# Mutations in a minibinder against a ribbon-helix-helix protein

The target was a ribbon-helix-helix domain-containing protein from Alphaproteobacteria.

Target sequence: MTDAPAPQSGRVVKRSIVIAGHRTSVSLEDAFWRALKEIAVADGVSLAALTARVDAGRGAANLSSALRVFVLERVMASRASASGTLDPPEGRLPA

Starting binder sequence: SPEDEIPNADLSPAQRRRRLARAIIALLEYLLGGRRLSIAEARRYRRWASGNPLMARLYDRLDADLRQ

The two are predicted to dock like this:
């Protein structure tokens, strides 16, 4: 990617993440970092733990590519589940 | 724009990679509720992603959803 100004969500951000005692450098677009953080919160794990899980299963893909795929598939799956099987939210009935 | 309609086959590999990157970000931002995405835009991004089987599949699912 060039250094030309880009939408903030498309700006590539490099972070160091410790995985199994090793510092690993990861570059992702800002929107992907935000999505990973939200997924980690939803799963009840740290960003580092989530990244380590993706790293362990990535096979030949580099880590940044594996993280992008993971985010897109996870967010698509969540939307598909909500669309196809969405019940109305449980109303907050007075107790 | 007219430049957005140039076929991928007429672009350099670097230009095609930039188009794919834009398609990836647009899908994520749409899914997270941070942008609107018209059917026409989604189909353009689908064409830009044609060389990436995963992204093509995801945009095909999106097209079905947008048509409902």

All structures and binding outcomes below were predicted computationally, and none was measured in an experiment.

## Helix 1 and the target surfaces around F32 and R79

Round 1 tested A21V in binder helix 1, where the alanine had made no steady contact with the target. The predicted interface after A21V was plausibly less stable than that of the starting design, and A21 was kept. The variant had no well-defined binding pose. The contacts did not explain the loss, although a β-branched valine generally suits a helix less well than alanine does.

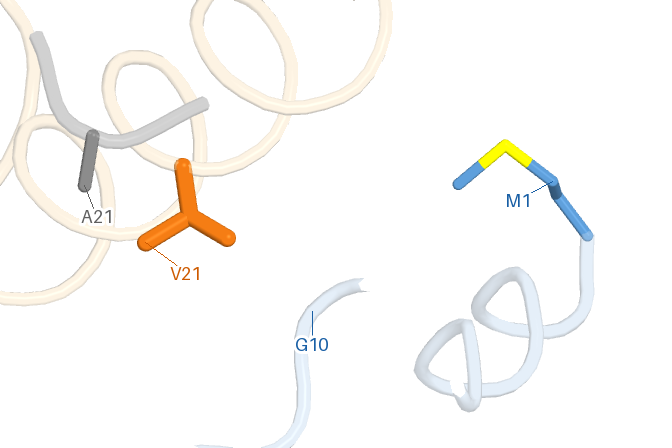
A21V is shown with the old side chain in gray, the new one in orange, and target residues M1 and G10 in blue. Only one of the repeated predictions is pictured each time, with dashes for its possible hydrogen bonds; the text counts only contacts that most of the models share.

Round 2 introduced Y30L in the same helix, replacing a tyrosine that only grazed target R79. The predicted affinity roughly equaled that of the starting design, which remained the best design so far. The leucine packed against R79, and the binder adopted a different pose. The aromatic ring therefore seemed dispensable in this background.

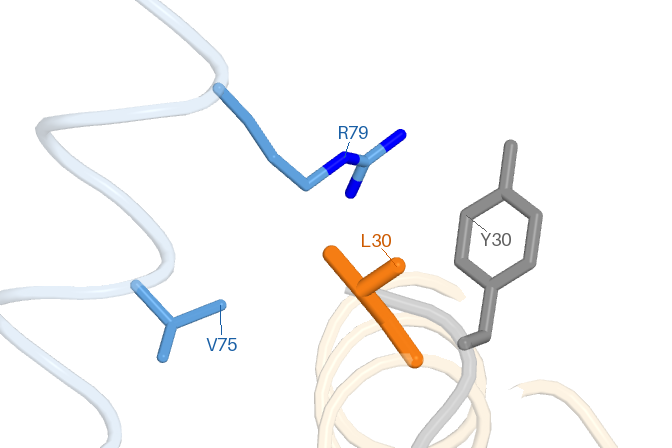
Y30L is shown with target V75 and R79.

Round 3 made I25K in helix 1, where the isoleucine rested against target G10, E29 and F32. Taken on its own, I25K appeared to disfavor binding in the prediction, and it was dropped. No reliable pose emerged. Although lysine could in principle pair with target E29, its charge was probably a poor match for the neighboring ring of F32.

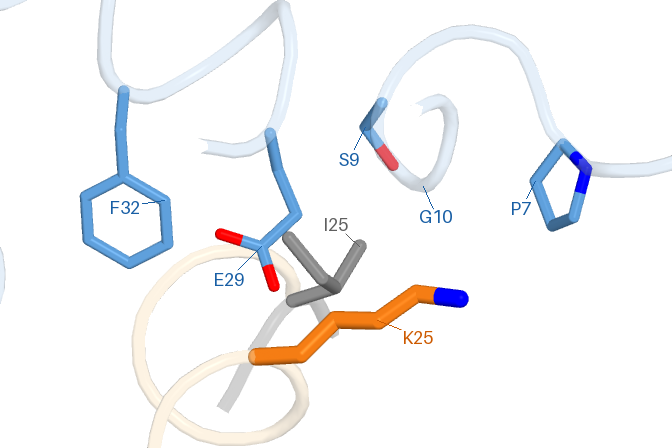
I25K is shown with target S9, G10, E29 and F32.

## The target helix at V75, M76 and R79

Round 4 tested R61A in binder helix 3, shortening an arginine that lay against target M76. The modelled interface was plausibly as stable as before, and the mutation was not carried forward. The alanine only brushed target L86. Binder D65 gained a salt bridge with target R79, while binder L31 lost its backbone hydrogen bond to R79 and binder M55 lost contact with target L72. These changes may have offset one another.

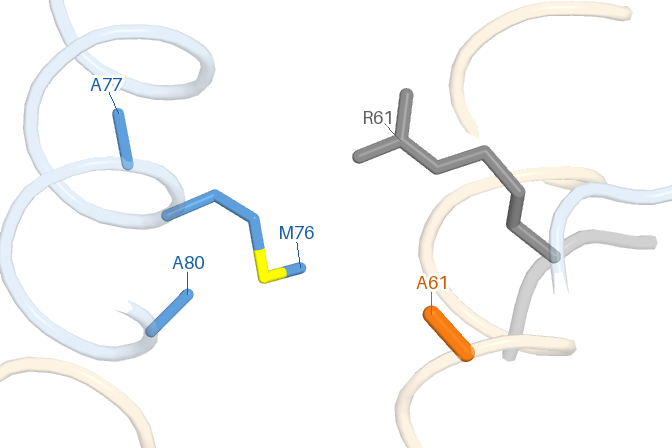
R61A is shown with target M76, A77 and A80.

Round 5 introduced L31E in helix 1. The leucine had packed against target V75, M76 and R79, with its backbone hydrogen-bonded to R79. The predicted affinity trailed that of the best design so far, so L31 stayed. The variant could not be placed on the target with any certainty. A likely reason was the cost of stripping water from a carboxylate beside V75 and M76, which the nearby arginine apparently did not repay.

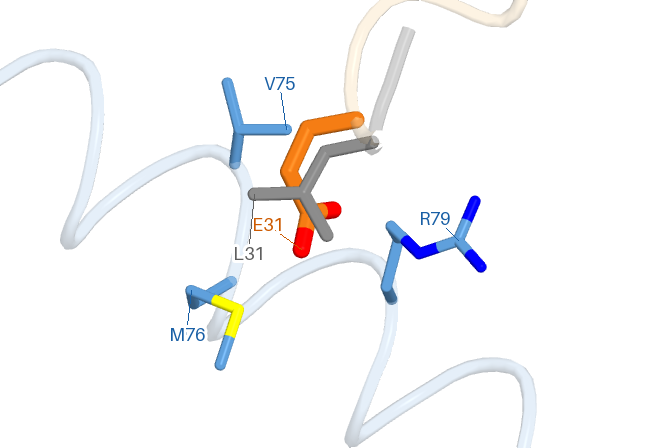
The L31E variant is laid onto the earlier design's pose, with target V75, M76 and R79.

Round 6 made Y30W, enlarging the helix 1 tyrosine that lightly touched target R79. By itself, the mutation appeared neutral for predicted binding and was not adopted. The tryptophan lay against target V75 and P89 in a different binding pose. As with leucine at this position, new packing came with a rearranged complex and no evident net benefit.

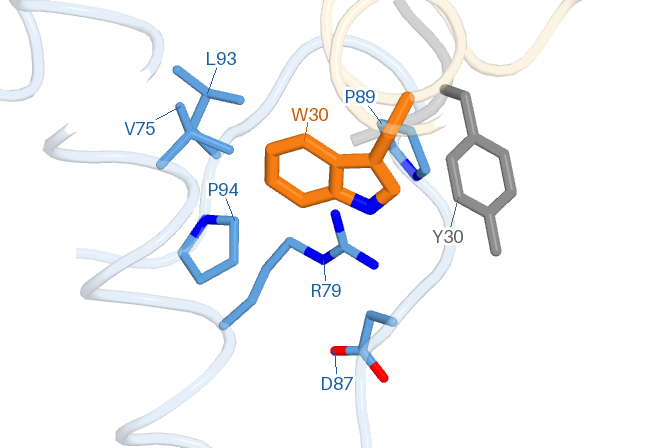
Y30W is shown with target residues including V75, R79 and P89.

Round 7 tested L32A in helix 1, where the leucine contacted target V75. The computed interface was plausibly less stable, leaving the starting design as the best design so far. No settled pose was found. Alanine may have been too short to maintain the nonpolar contact with V75 in this background.

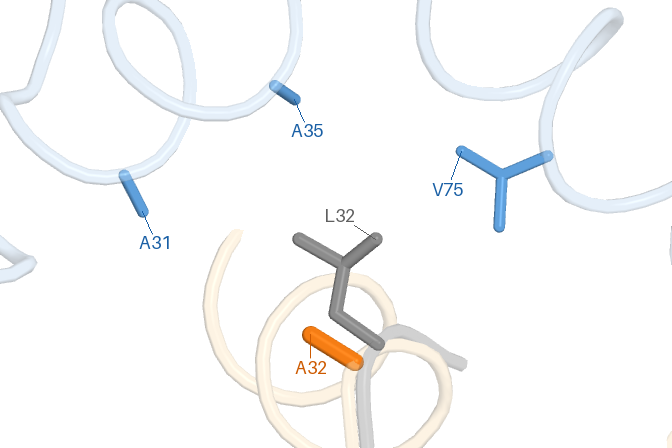
L32A is shown with target A31, A35 and V75.

## Helix 3 opposite target V69

Round 8 introduced L54R in binder helix 3, at a leucine that packed against target V69. The predicted affinity conferred by L54R exceeded that of the starting design, and the variant became the best design so far. The arginine kept the V69 contact and added a salt bridge with target E73. The pose shifted, bringing binder I24 against target R68 and binder L58 against E73, while binder I25 lost contact with target G10 and binder L32 with target V75. Arginine probably suited this boundary between nonpolar and acidic surface because its aliphatic stem could cover the valine while its charged tip reached the glutamate.

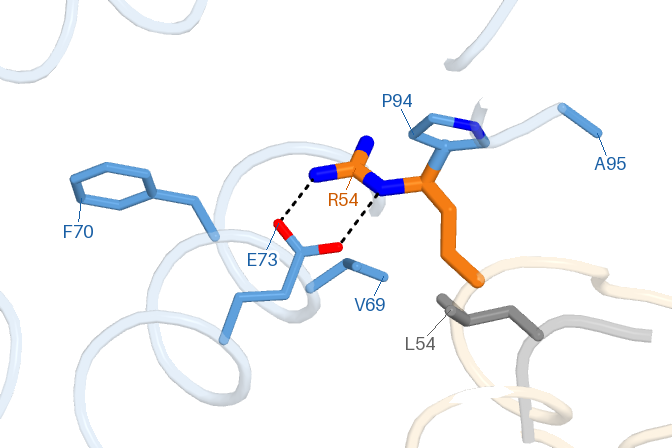
L54R is shown with target V69, F70 and E73.

## The interface rim and the loop after helix 1

Round 9 applied Y30W to the L54R design, in which the tyrosine still made only glancing contact with target R79. Here the mutation appeared to disfavor predicted binding strongly, and it was discarded. The variant had no clear pose. The same substitution had been neutral in round 6, which suggested that the arrangement adopted with R54 was less able to accommodate a change at position 30.

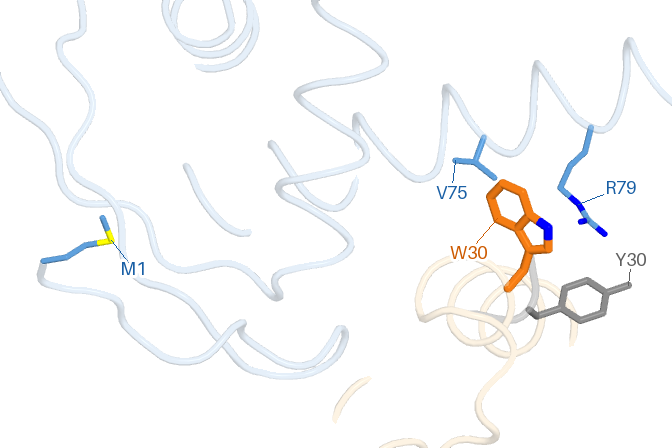
Y30W is shown with target M1, V75 and R79.

Round 10 tested R36E, a charge reversal at a binder loop residue with no persistent target contact. The predicted interface was plausibly as stable as that of the L54R design, which was retained. The pose shifted, but the glutamate likewise formed no lasting contact. Charge probably mattered little at a site away from the target.

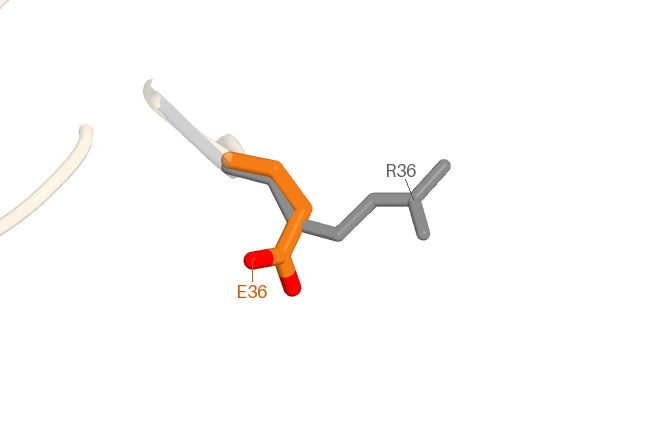
R36E is shown with the old binder laid onto the new pose and no target residue close enough to be drawn.

Round 11 made R61W in helix 3, where the arginine leaned on target M76. The computed affinity fell below that of the best design so far, and R61 was kept. The tryptophan preserved the M76 contact and also reached target D87, P88 and P89. These residues lay in a proline-rich stretch near the target's C terminus, which may be too mobile to reward packing by a bulky ring.

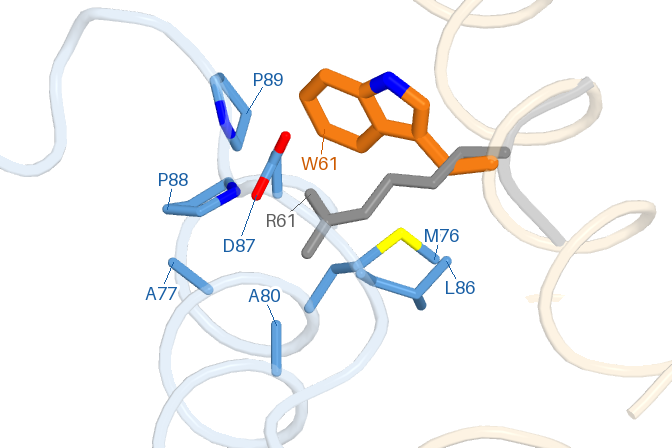
R61W is shown with target residues including M76, D87, P88 and P89.

Round 12 introduced R35W in the binder loop, replacing an arginine that did not steadily touch the target. Taken alone, R35W appeared highly unfavorable to modelled binding and was not kept. No dependable pose was obtained, and the contacts offered no explanation. An effect on the loop's own conformation was one possibility.

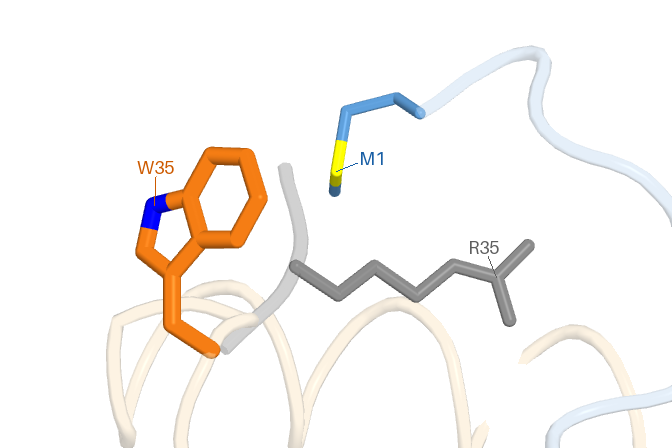
The R35W variant is laid onto the earlier design's pose, with target M1.

Round 13 tested Y30E, placing an acid where the helix 1 tyrosine skimmed target R79. The predicted interface was plausibly far less stable, and the L54R design again stood. The binder found no definite pose, so nothing indicated a salt bridge with R79. Both a larger aromatic and an acid had now fared badly alongside R54, hinting that Y30 had a role in this background that its faint target contact did not reveal.

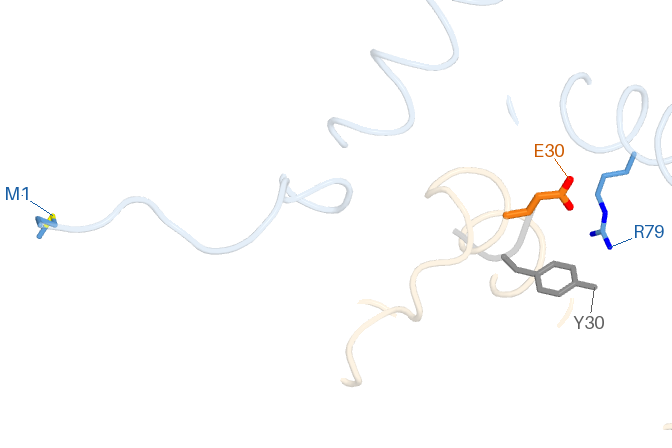
Y30E is shown with target M1 and R79.

## The target-facing side of helix 1

Round 14 made I24A, at an isoleucine that packed against target F32, R68 and L72. The predicted affinity far exceeded that of the L54R design, making I24A/L54R the best design so far. The alanine still contacted F32 and R68 but no longer reached L72, and the pose shifted. The contacts alone did not account for so large a gain. The smaller side chain may have let helix 1 seat more comfortably on the target, and alanine's preference for helices may also have helped.

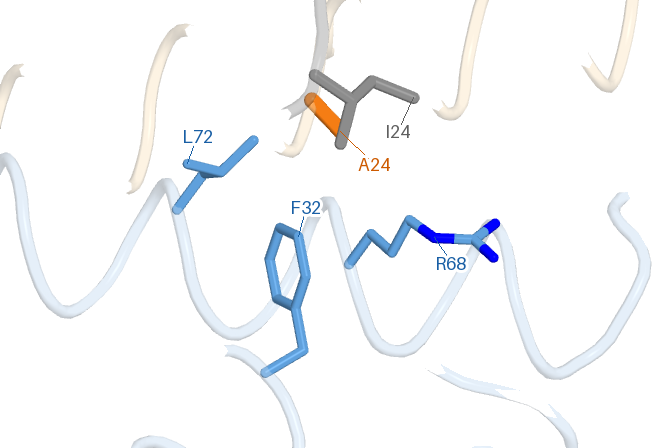
I24A is shown with target F32, R68 and L72.

Round 15 added L31V to that design, shortening the leucine that lay across target V75, M76 and R79. On its own, L31V appeared binding-neutral in the prediction and was not carried forward. Valine held the same contacts in a shifted pose, and binder E29 gained packing against target S9. Together with round 5, this suggested that nonpolar character mattered more at position 31 than exact shape.

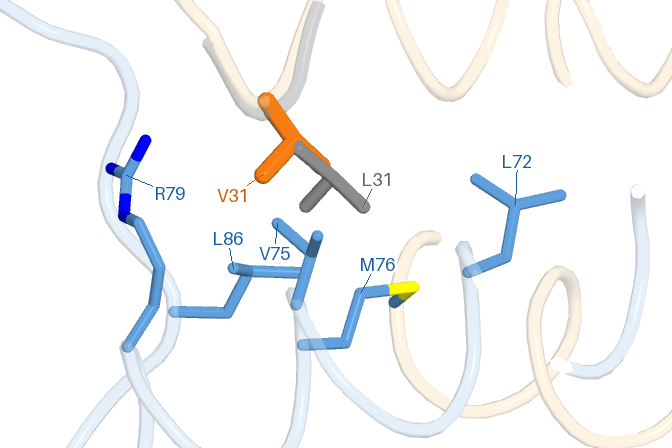
L31V is shown with target L72, V75, M76 and R79.

Round 16 tested I25S. In the best design so far, the isoleucine touched target E29 and F32 and had regained its contact with target G10. The modelled interface after I25S was plausibly as stable as before, and I25 was retained. Serine made only light contact with target E29 and F32, while the binder's own E29 gained packing against target S9. Since a small polar residue was tolerated, the earlier loss with lysine may have reflected its length or charge, although the two were tested in different backgrounds.

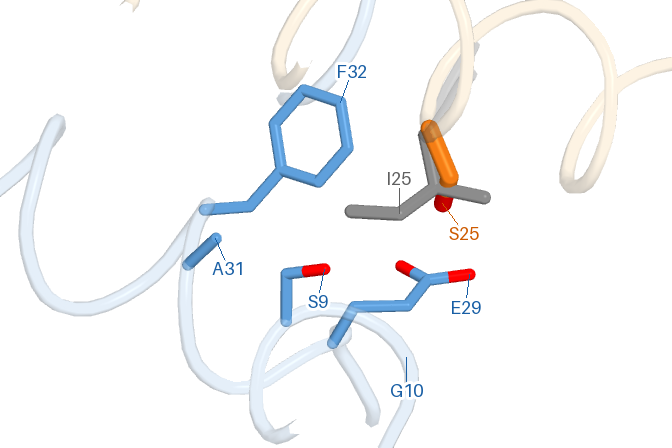
I25S is shown with target S9, G10, E29 and F32.

Round 17 introduced E29L in binder helix 1, replacing a glutamate that was hydrogen-bonded to target S9. The expected affinity about matched that of the best design so far, and the mutation was not adopted. Leucine lost the hydrogen bond and merely brushed target S9 and A31. That bond probably contributed little, as is common where water competes for the same groups.

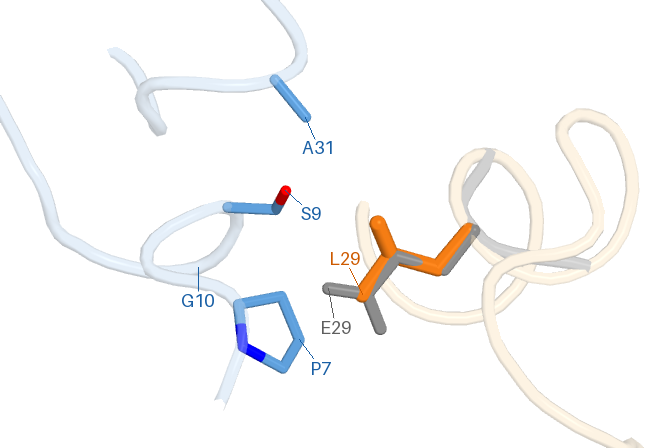
Binder mutation E29L is shown with target P7, S9, G10 and A31.

## The interface as a whole

The best design overall was I24A/L54R. It was predicted to bind far better than the starting design, through a well-defined interface.

Final binder sequence: SPEDEIPNADLSPAQRRRRLARAAIALLEYLLGGRRLSIAEARRYRRWASGNPRMARLYDRLDADLRQ

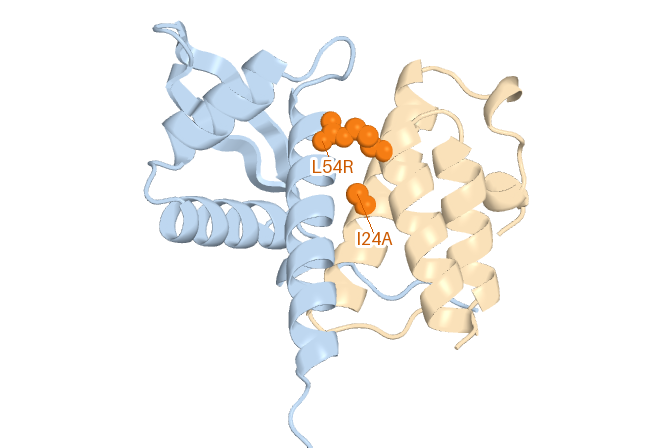
The final complex is shown with the target in pale blue, the binder in pale orange, and the side chains changed by I24A/L54R as orange spheres.

The predictions favored a largely nonpolar face, built from binder helices 1 and 3, covering target F32 and the helical surface from R68 to R79. Binder L27, L28, M55 and L58 gathered around target L72, although none of them was varied. Position 24 did better with a small alanine than with isoleucine against target F32 and R68. Position 54 did better with an arginine that could both pack against target V69 and pair with E73. Position 31 called for a nonpolar side chain, leucine or valine, against target V75 and M76. Binder positions 25, 29 and 61 also touched the target but accepted serine, leucine and alanine, respectively, in the backgrounds tested.

The predictions disfavored lysine at binder position 25, glutamate at 31, valine at 21, tryptophan at 35 or 61, and trimming L32 to alanine in the starting design. Once R54 was present, they also favored keeping Y30 over tryptophan or glutamate. Overall, they rewarded a suitably sized side chain beside target F32 and a complementary charge beside target E73, and gave no advantage to added bulk at the rim.